Q: The target is the bacterial phosphocarrier protein HPr: MAERELTISNKLGLHARASAKLVQLASRYKAAVFISARGREVNAKSIMGLMLLAAPKGTPIKLRTDGEDADAALAAAVDLFERKFDEGE

The starting nanobody, numbered sequentially along the chain, is: QVQLVESGGGLVQPGGSLRLSCAASGSISSFFVMGWYRQAPGEQRESVASMYDPGFANYADSVKGRFTISRDNAKNTVALQMNSLKPEDTAVYYCHAKSMVGGVRREYWGQGTQVTVSS

Backbone model:
């Protein structure tokens, strides 16, 4: 199991397009991937779960992974957030 | 000790194409992401494209549909096919990679290759 706390930094936050990118990335890994924000934890492989969070820029979040490739999955997810989902802003 | 070496930069007319290539050498066996950044004079370095292992590609909005990233994990190489080039694509392009070994995240940069799009 692996965890990392970070703050959403892309302008639009976890809007539909960013959420879709996270689902696509997370779904490539065998590990379970979870994201927590504002007292709620959801499955990062579920677009419905991520859309329920709808966390804006500036929201503190926690990524949590569990499974065989949990470290790689966490590293990739953190990287996607750090790159602001390649949205430029 | 890892080195990233870029090639394929140069001068091209607007509408033209270039293919950048980057090879990794050294003792590291795998990267969880490889990709490209660019920096134009007087600007901050910006992400252009990235490819995660296992093969998810992501692009900056300004290059979508024109640039295609590809990766050969067995050879630790990444390439960027740049089509329909515009003067605003003029920049130094940097190969970039990250590894995760024993819980330690490492970041690697190439020295850069110049791409100039001009008449």
């Amino acid at each position: 199991m692996a965890e990392r706390e970070l703050t959403i930094s892309n302008k639009l936050g976890l809007h539909a397009r960013a959420s879709a990118k996270l689902v696509q990335l997370a779904s490539r890994y065998k590990a379970a991937v979870f994201i927590s924000a504002r007292g709620r934890e959801v499955n990062a492989k579920s677009i419905m779960g991520l859309m329920l969070l709808a966390a804006p820029k500036g929201t503190p979040i926690k990524l949590r992974t569990d499974g065989e490739d949990a470290d790689a999955a966490l590293a990739a997810a953190v990287d996607l957030f750090e790159r602001k989902f390649d949205e430029g802003e | 000790q890892v080195q990233l070496v870029e090639s394929g930069g140069g001068l091209v007319q607007p509408g033209g194409s270039l293919r950048l290539s980057c090879a990794a050498s050294g003792s590291i066996s795998s990267f969880f992401v490889m990709g490209w950044y660019r920096q134009a004079p007087g600007e901050q370095r910006e992400s252009v494209a990235s490819m995660y292992d296992p093969g998810f590609a992501n692009y900056a909005d300004s290059v979508k549909g024109r640039f295609t990233i590809s990766r050969d994990n067995a050879k630790n190489t990444v390439a960027l096919q740049m089509n329909s080039l515009k003067p605003e694509d003029t920049a130094v392009y940097y190969c970039h990679a990250k590894s995760m070994v024993g819980g330690v995240r490492r970041e690697y940069w190439g020295q850069g290759t110049q791409v100039t799009v001009s008449s």

A: All structures and binding effects here are computed predictions that experiments would have to confirm.

Q: In the first trial, how does F32->T in the binder's CDR1 affect binding?

A: Unfavourably: predicted binding suffers. F32 rests against the target's helical residues A75, A76 and D79, a patch that threonine may be too small to cover. The variant cannot be reliably placed on the target, so F32 stays.

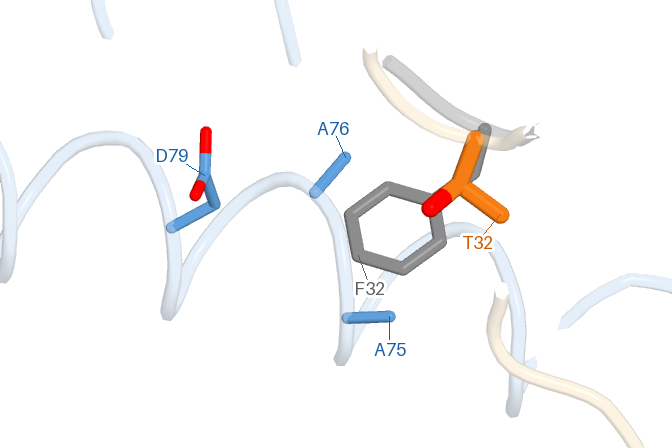
F32->T laid onto the earlier design's pose near target A75, A76 and D79, with the old side chain gray, the new one orange and target residues blue. Only one of the repeated predictions is pictured each time, with dashes for its possible hydrogen bonds; the text counts only contacts that most of the models share.

Q: Does Y52->F in CDR2 enhance affinity, reduce it or leave it alone?

A: It reduces predicted affinity. Y52 lies against target L25, A76 and D79, and hydrogen-bonds to D79 and the L80 backbone. Phenylalanine lacks the hydroxyl, which may explain the drop, though its binding position is uncertain.

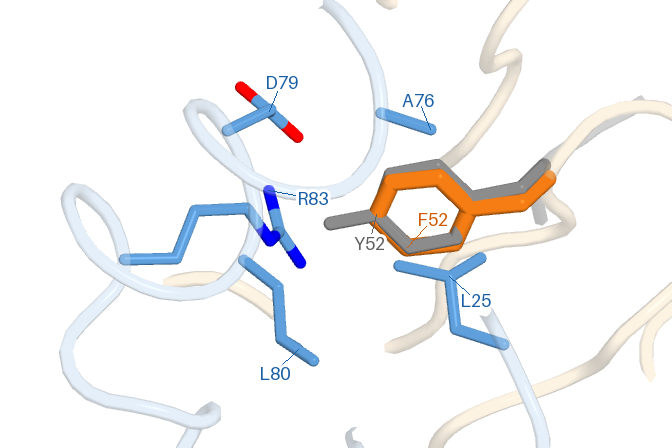
Y52->F with target L25, A76, D79, L80 and R83.

Q: Is the interaction likely to be reinforced by S50->Y in CDR2?

A: Yes, it is predicted to be greatly reinforced. Serine hydrogen-bonds to target R83, whereas tyrosine lies against R83 and D86 and hydrogen-bonds to D86. The added surface seems to outweigh hydrogen bonds lost from binder S47 and D53. This becomes the best design so far.

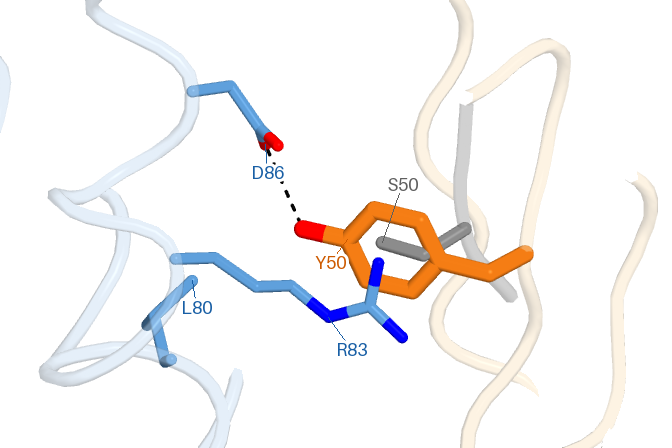
S50->Y with target L80, R83 and D86.

Q: How would binding shift if that design took on F32->L?

A: It would likely weaken. Leucine still touches target A75 and A76 but loses D79, and binder Y52 loses its bond to the L80 backbone. Hydrophobicity alone seems insufficient here, and F32 is kept.

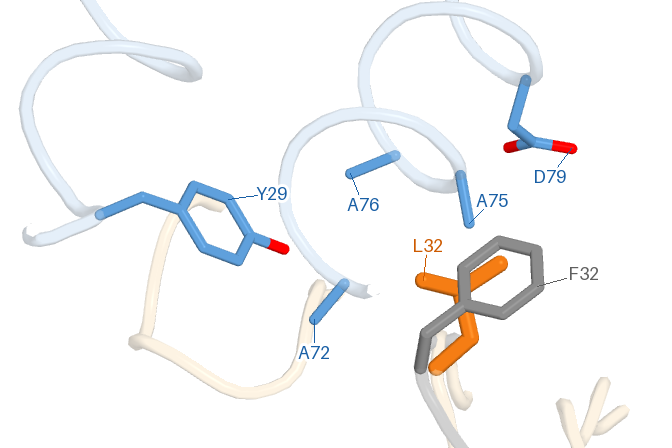
F32->L with target Y29, A72, A75, A76 and D79.

Q: What does Y52->W do to the strength of the complex?

A: It weakens the modelled complex sharply, leaving no dependable binding arrangement. Tryptophan is bulkier and probably cannot reproduce tyrosine's bonds to target D79 and L80.

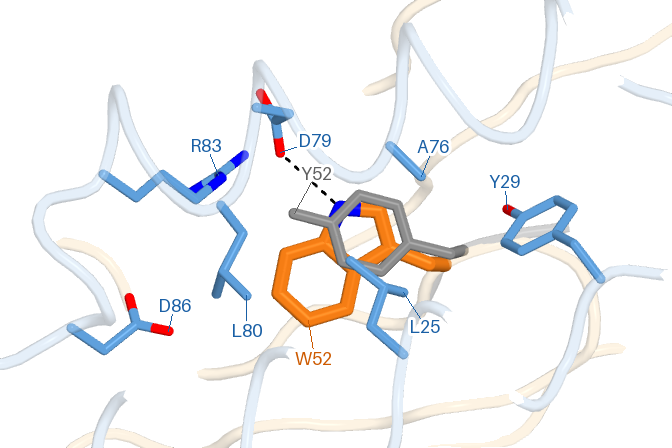
Y52->W with target L25, Y29, A76, D79, L80, R83 and D86.

Q: Is the Y52->Q variant a poorer binder than the best design so far?

A: Yes, it is predicted to be much poorer, and its placement is unresolved. Glutamine can hydrogen-bond, but it has no ring to lay against target L25 and A76.

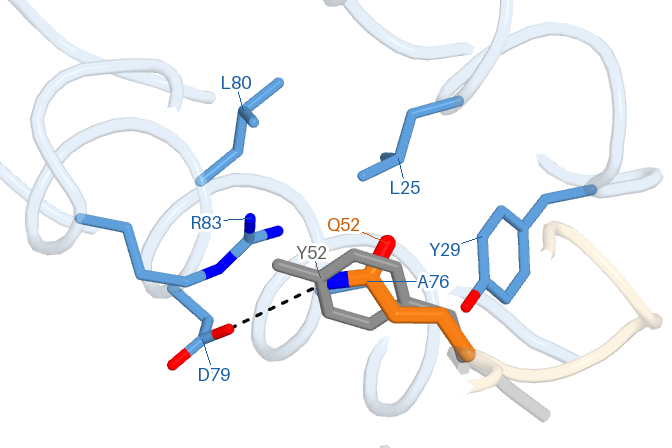
Y52->Q with target L25, Y29, A76, D79, L80 and R83.

Q: How would you characterise the effect of N58->Y in CDR2?

A: As unfavourable: computed binding suffers. In this design N58 only grazes target K21 and D86. Tyrosine contacts K21, L25 and L80 and hydrogen-bonds to the K21 backbone. These richer contacts do not explain the decline, and N58 stays.

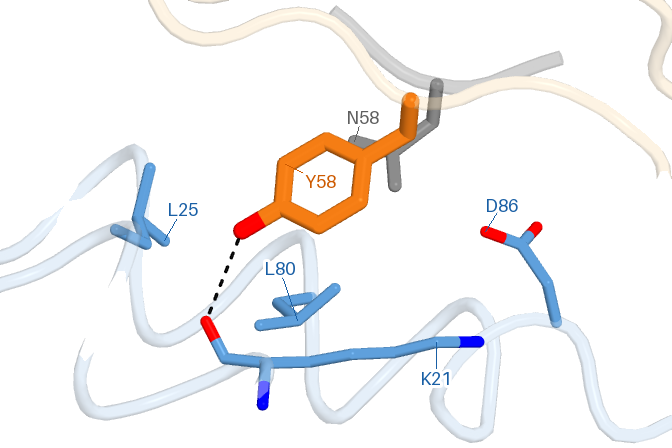
N58->Y with target K21, L25, L80 and D86.

Q: With Y50 present, how would you categorise Y52->F?

A: As affinity-reducing in the predictions. The ring keeps its contacts with target L25, A76 and D79, but both hydrogen bonds disappear, as does one from binder Y37 to target R83. This suggests that the hydroxyl matters in its own right.

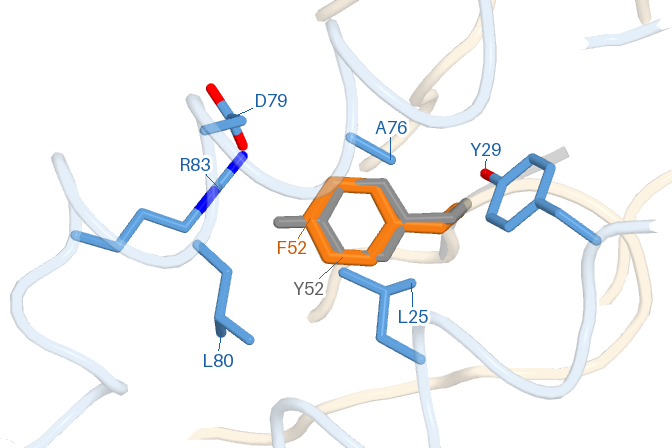
Y52->F with target L25, Y29, A76, D79, L80 and R83.

Q: Is F32->M likely to reinforce the interaction?

A: No, it is expected to undermine it severely. Methionine reaches target A75 and D79 but misses A76. Phenylalanine's flat ring seems to span this patch better than any replacement tried, though one lost contact hardly explains so large a drop.

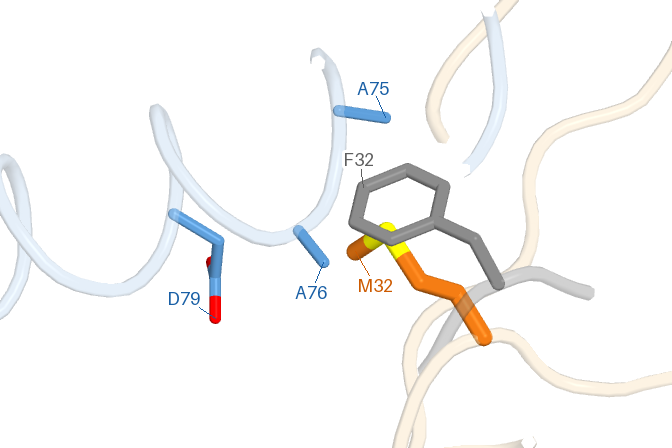
F32->M with target A75, A76 and D79.

Q: How would binding shift with Y52->S?

A: It would probably weaken a great deal, and no trustworthy arrangement emerges. Serine has a hydroxyl but is presumably too short to carry it to target D79 and L80, or to cover L25.

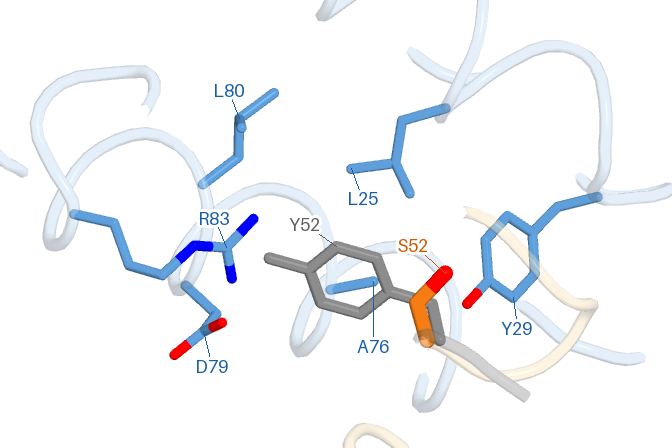
Y52->S with target L25, Y29, A76, D79, L80 and R83.

Q: What does R105->F in CDR3 do to the complex?

A: It strengthens the predicted complex. Arginine forms a salt bridge with target E82 but sits near the like charge of target R4. Phenylalanine gives up both and settles against R4, A75 and V78. Binder G103 gains a backbone hydrogen bond to R4, and binder M100 reaches target D71. Trading repulsion for nonpolar contact plausibly explains the gain. The best design so far now carries Y50 and F105.

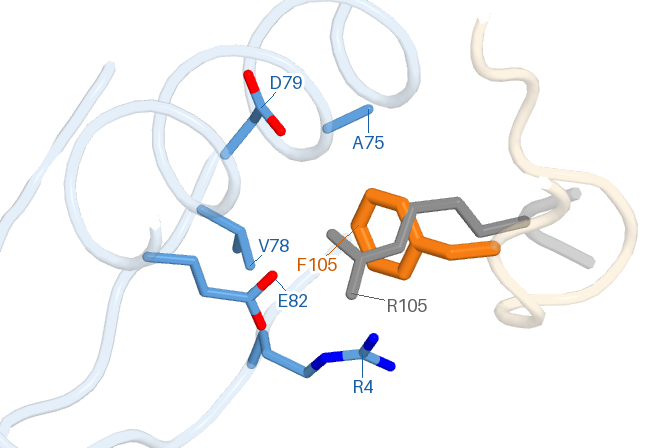
R105->F with target R4, A75, V78, D79 and E82.

Q: Does Y50->S, restoring the original residue, make that design a poorer binder?

A: Yes, far poorer by prediction, with no reliable placement. Removing the ring that meets target R83 and D86 appears costly even with F105 present, so Y50 remains.

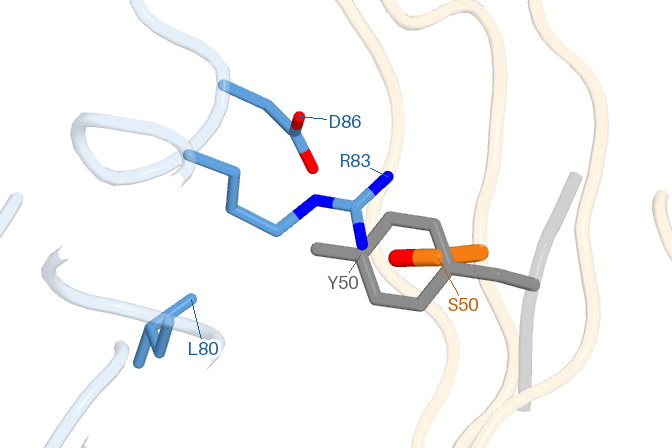
Y50->S with target L80, R83 and D86.

Q: What is the effect of Y52->D on binding?

A: Very unfavourable: predicted binding suffers heavily, and the variant's position is uncertain. Aspartate removes the ring and would probably bring a negative charge close to target D79, which tyrosine hydrogen-bonds to.

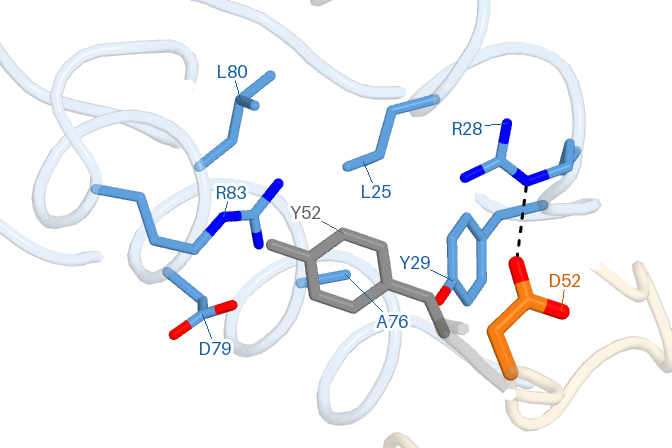
Y52->D with target L25, R28, Y29, A76, D79, L80 and R83.

Q: Is N58->D affinity-enhancing, affinity-reducing or neutral?

A: Strongly affinity-reducing, as modelled. Here N58 hydrogen-bonds to target K21. Aspartate makes that a salt bridge but also lies near target D86, and binder G103 and F105 lose contact with target R4. Repulsion from D86 may outweigh the new attraction, so N58 is retained.

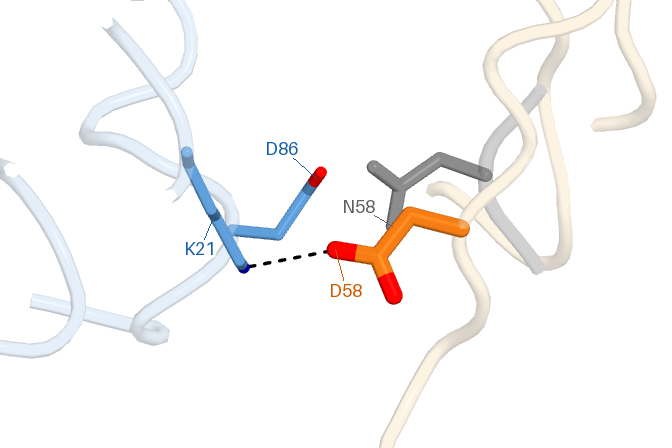
N58->D with target K21 and D86.

Q: Would K98->N in CDR3 reinforce the interaction?

A: No, it would likely undermine it badly. Lysine's salt bridge with target D79 gives way to a hydrogen bond with the A75 backbone. Binder F32 shifts from A76 and D79 toward D71 and A72, and Y52 loses its bond to L80. K98, which stays, may help hold these neighbours in register.

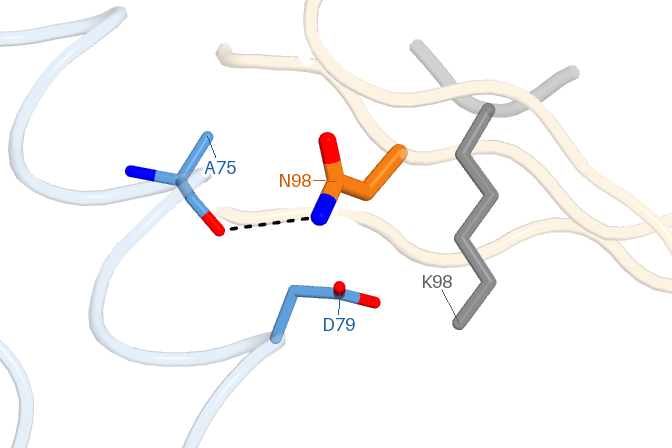
K98->N with target A75 and D79.

Q: How would binding shift if CDR2 took on P54->V?

A: It would probably strengthen considerably, and the substitution is kept. Like proline, valine touches target R28 and Y29 and bonds to R28 through its backbone. The differences are nearby: binder D53 gains a hydrogen bond to Y29, F56 trades target R28 for K21, and N58 settles against D86. Removing proline's constraint may let the loop fit better.

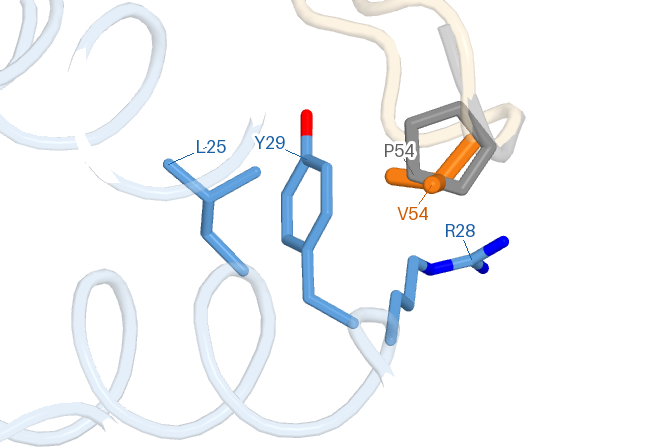
P54->V with target L25, R28 and Y29.

Q: Which design is best overall?

A: The one combining S50->Y, R105->F and P54->V. It is predicted to bind far better than the start, with a confidently modelled interface.

Its sequence is: QVQLVESGGGLVQPGGSLRLSCAASGSISSFFVMGWYRQAPGEQRESVAYMYDVGFANYADSVKGRFTISRDNAKNTVALQMNSLKPEDTAVYYCHAKSMVGGVFREYWGQGTQVTVSS

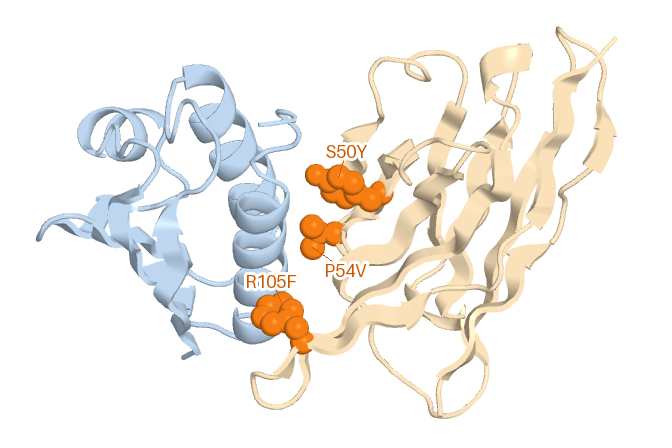
The whole final complex, with the target pale blue, the binder pale orange and side chains that differ from the start as orange spheres.

Q: What does this target want from a binder?

A: The predictions favor aromatic side chains on its helical face, supported by well-placed polar groups. Binder F32 covers target A75, A76 and D79, and F105 covers R4, A75 and V78. Y50 meets R83 and D86, while Y52 seems to need both its ring, against L25 and A76, and its hydroxyl, for D79 and L80.

Around these, they favor positive K98 facing target D79 and E82, neutral N58 between K21 and D86, and valine over proline at binder position 54, beside R28 and Y29. Binder Y37, D53, F56, M100 and G103 also make contacts, but no trial varies them.

They disfavor replacing Y52 or F32 with any residue tried, shrinking Y50 to serine, removing K98's charge, and placing like charges near target R4 or D86. Extra contacts alone are no guarantee, as tyrosine at binder position 58 shows.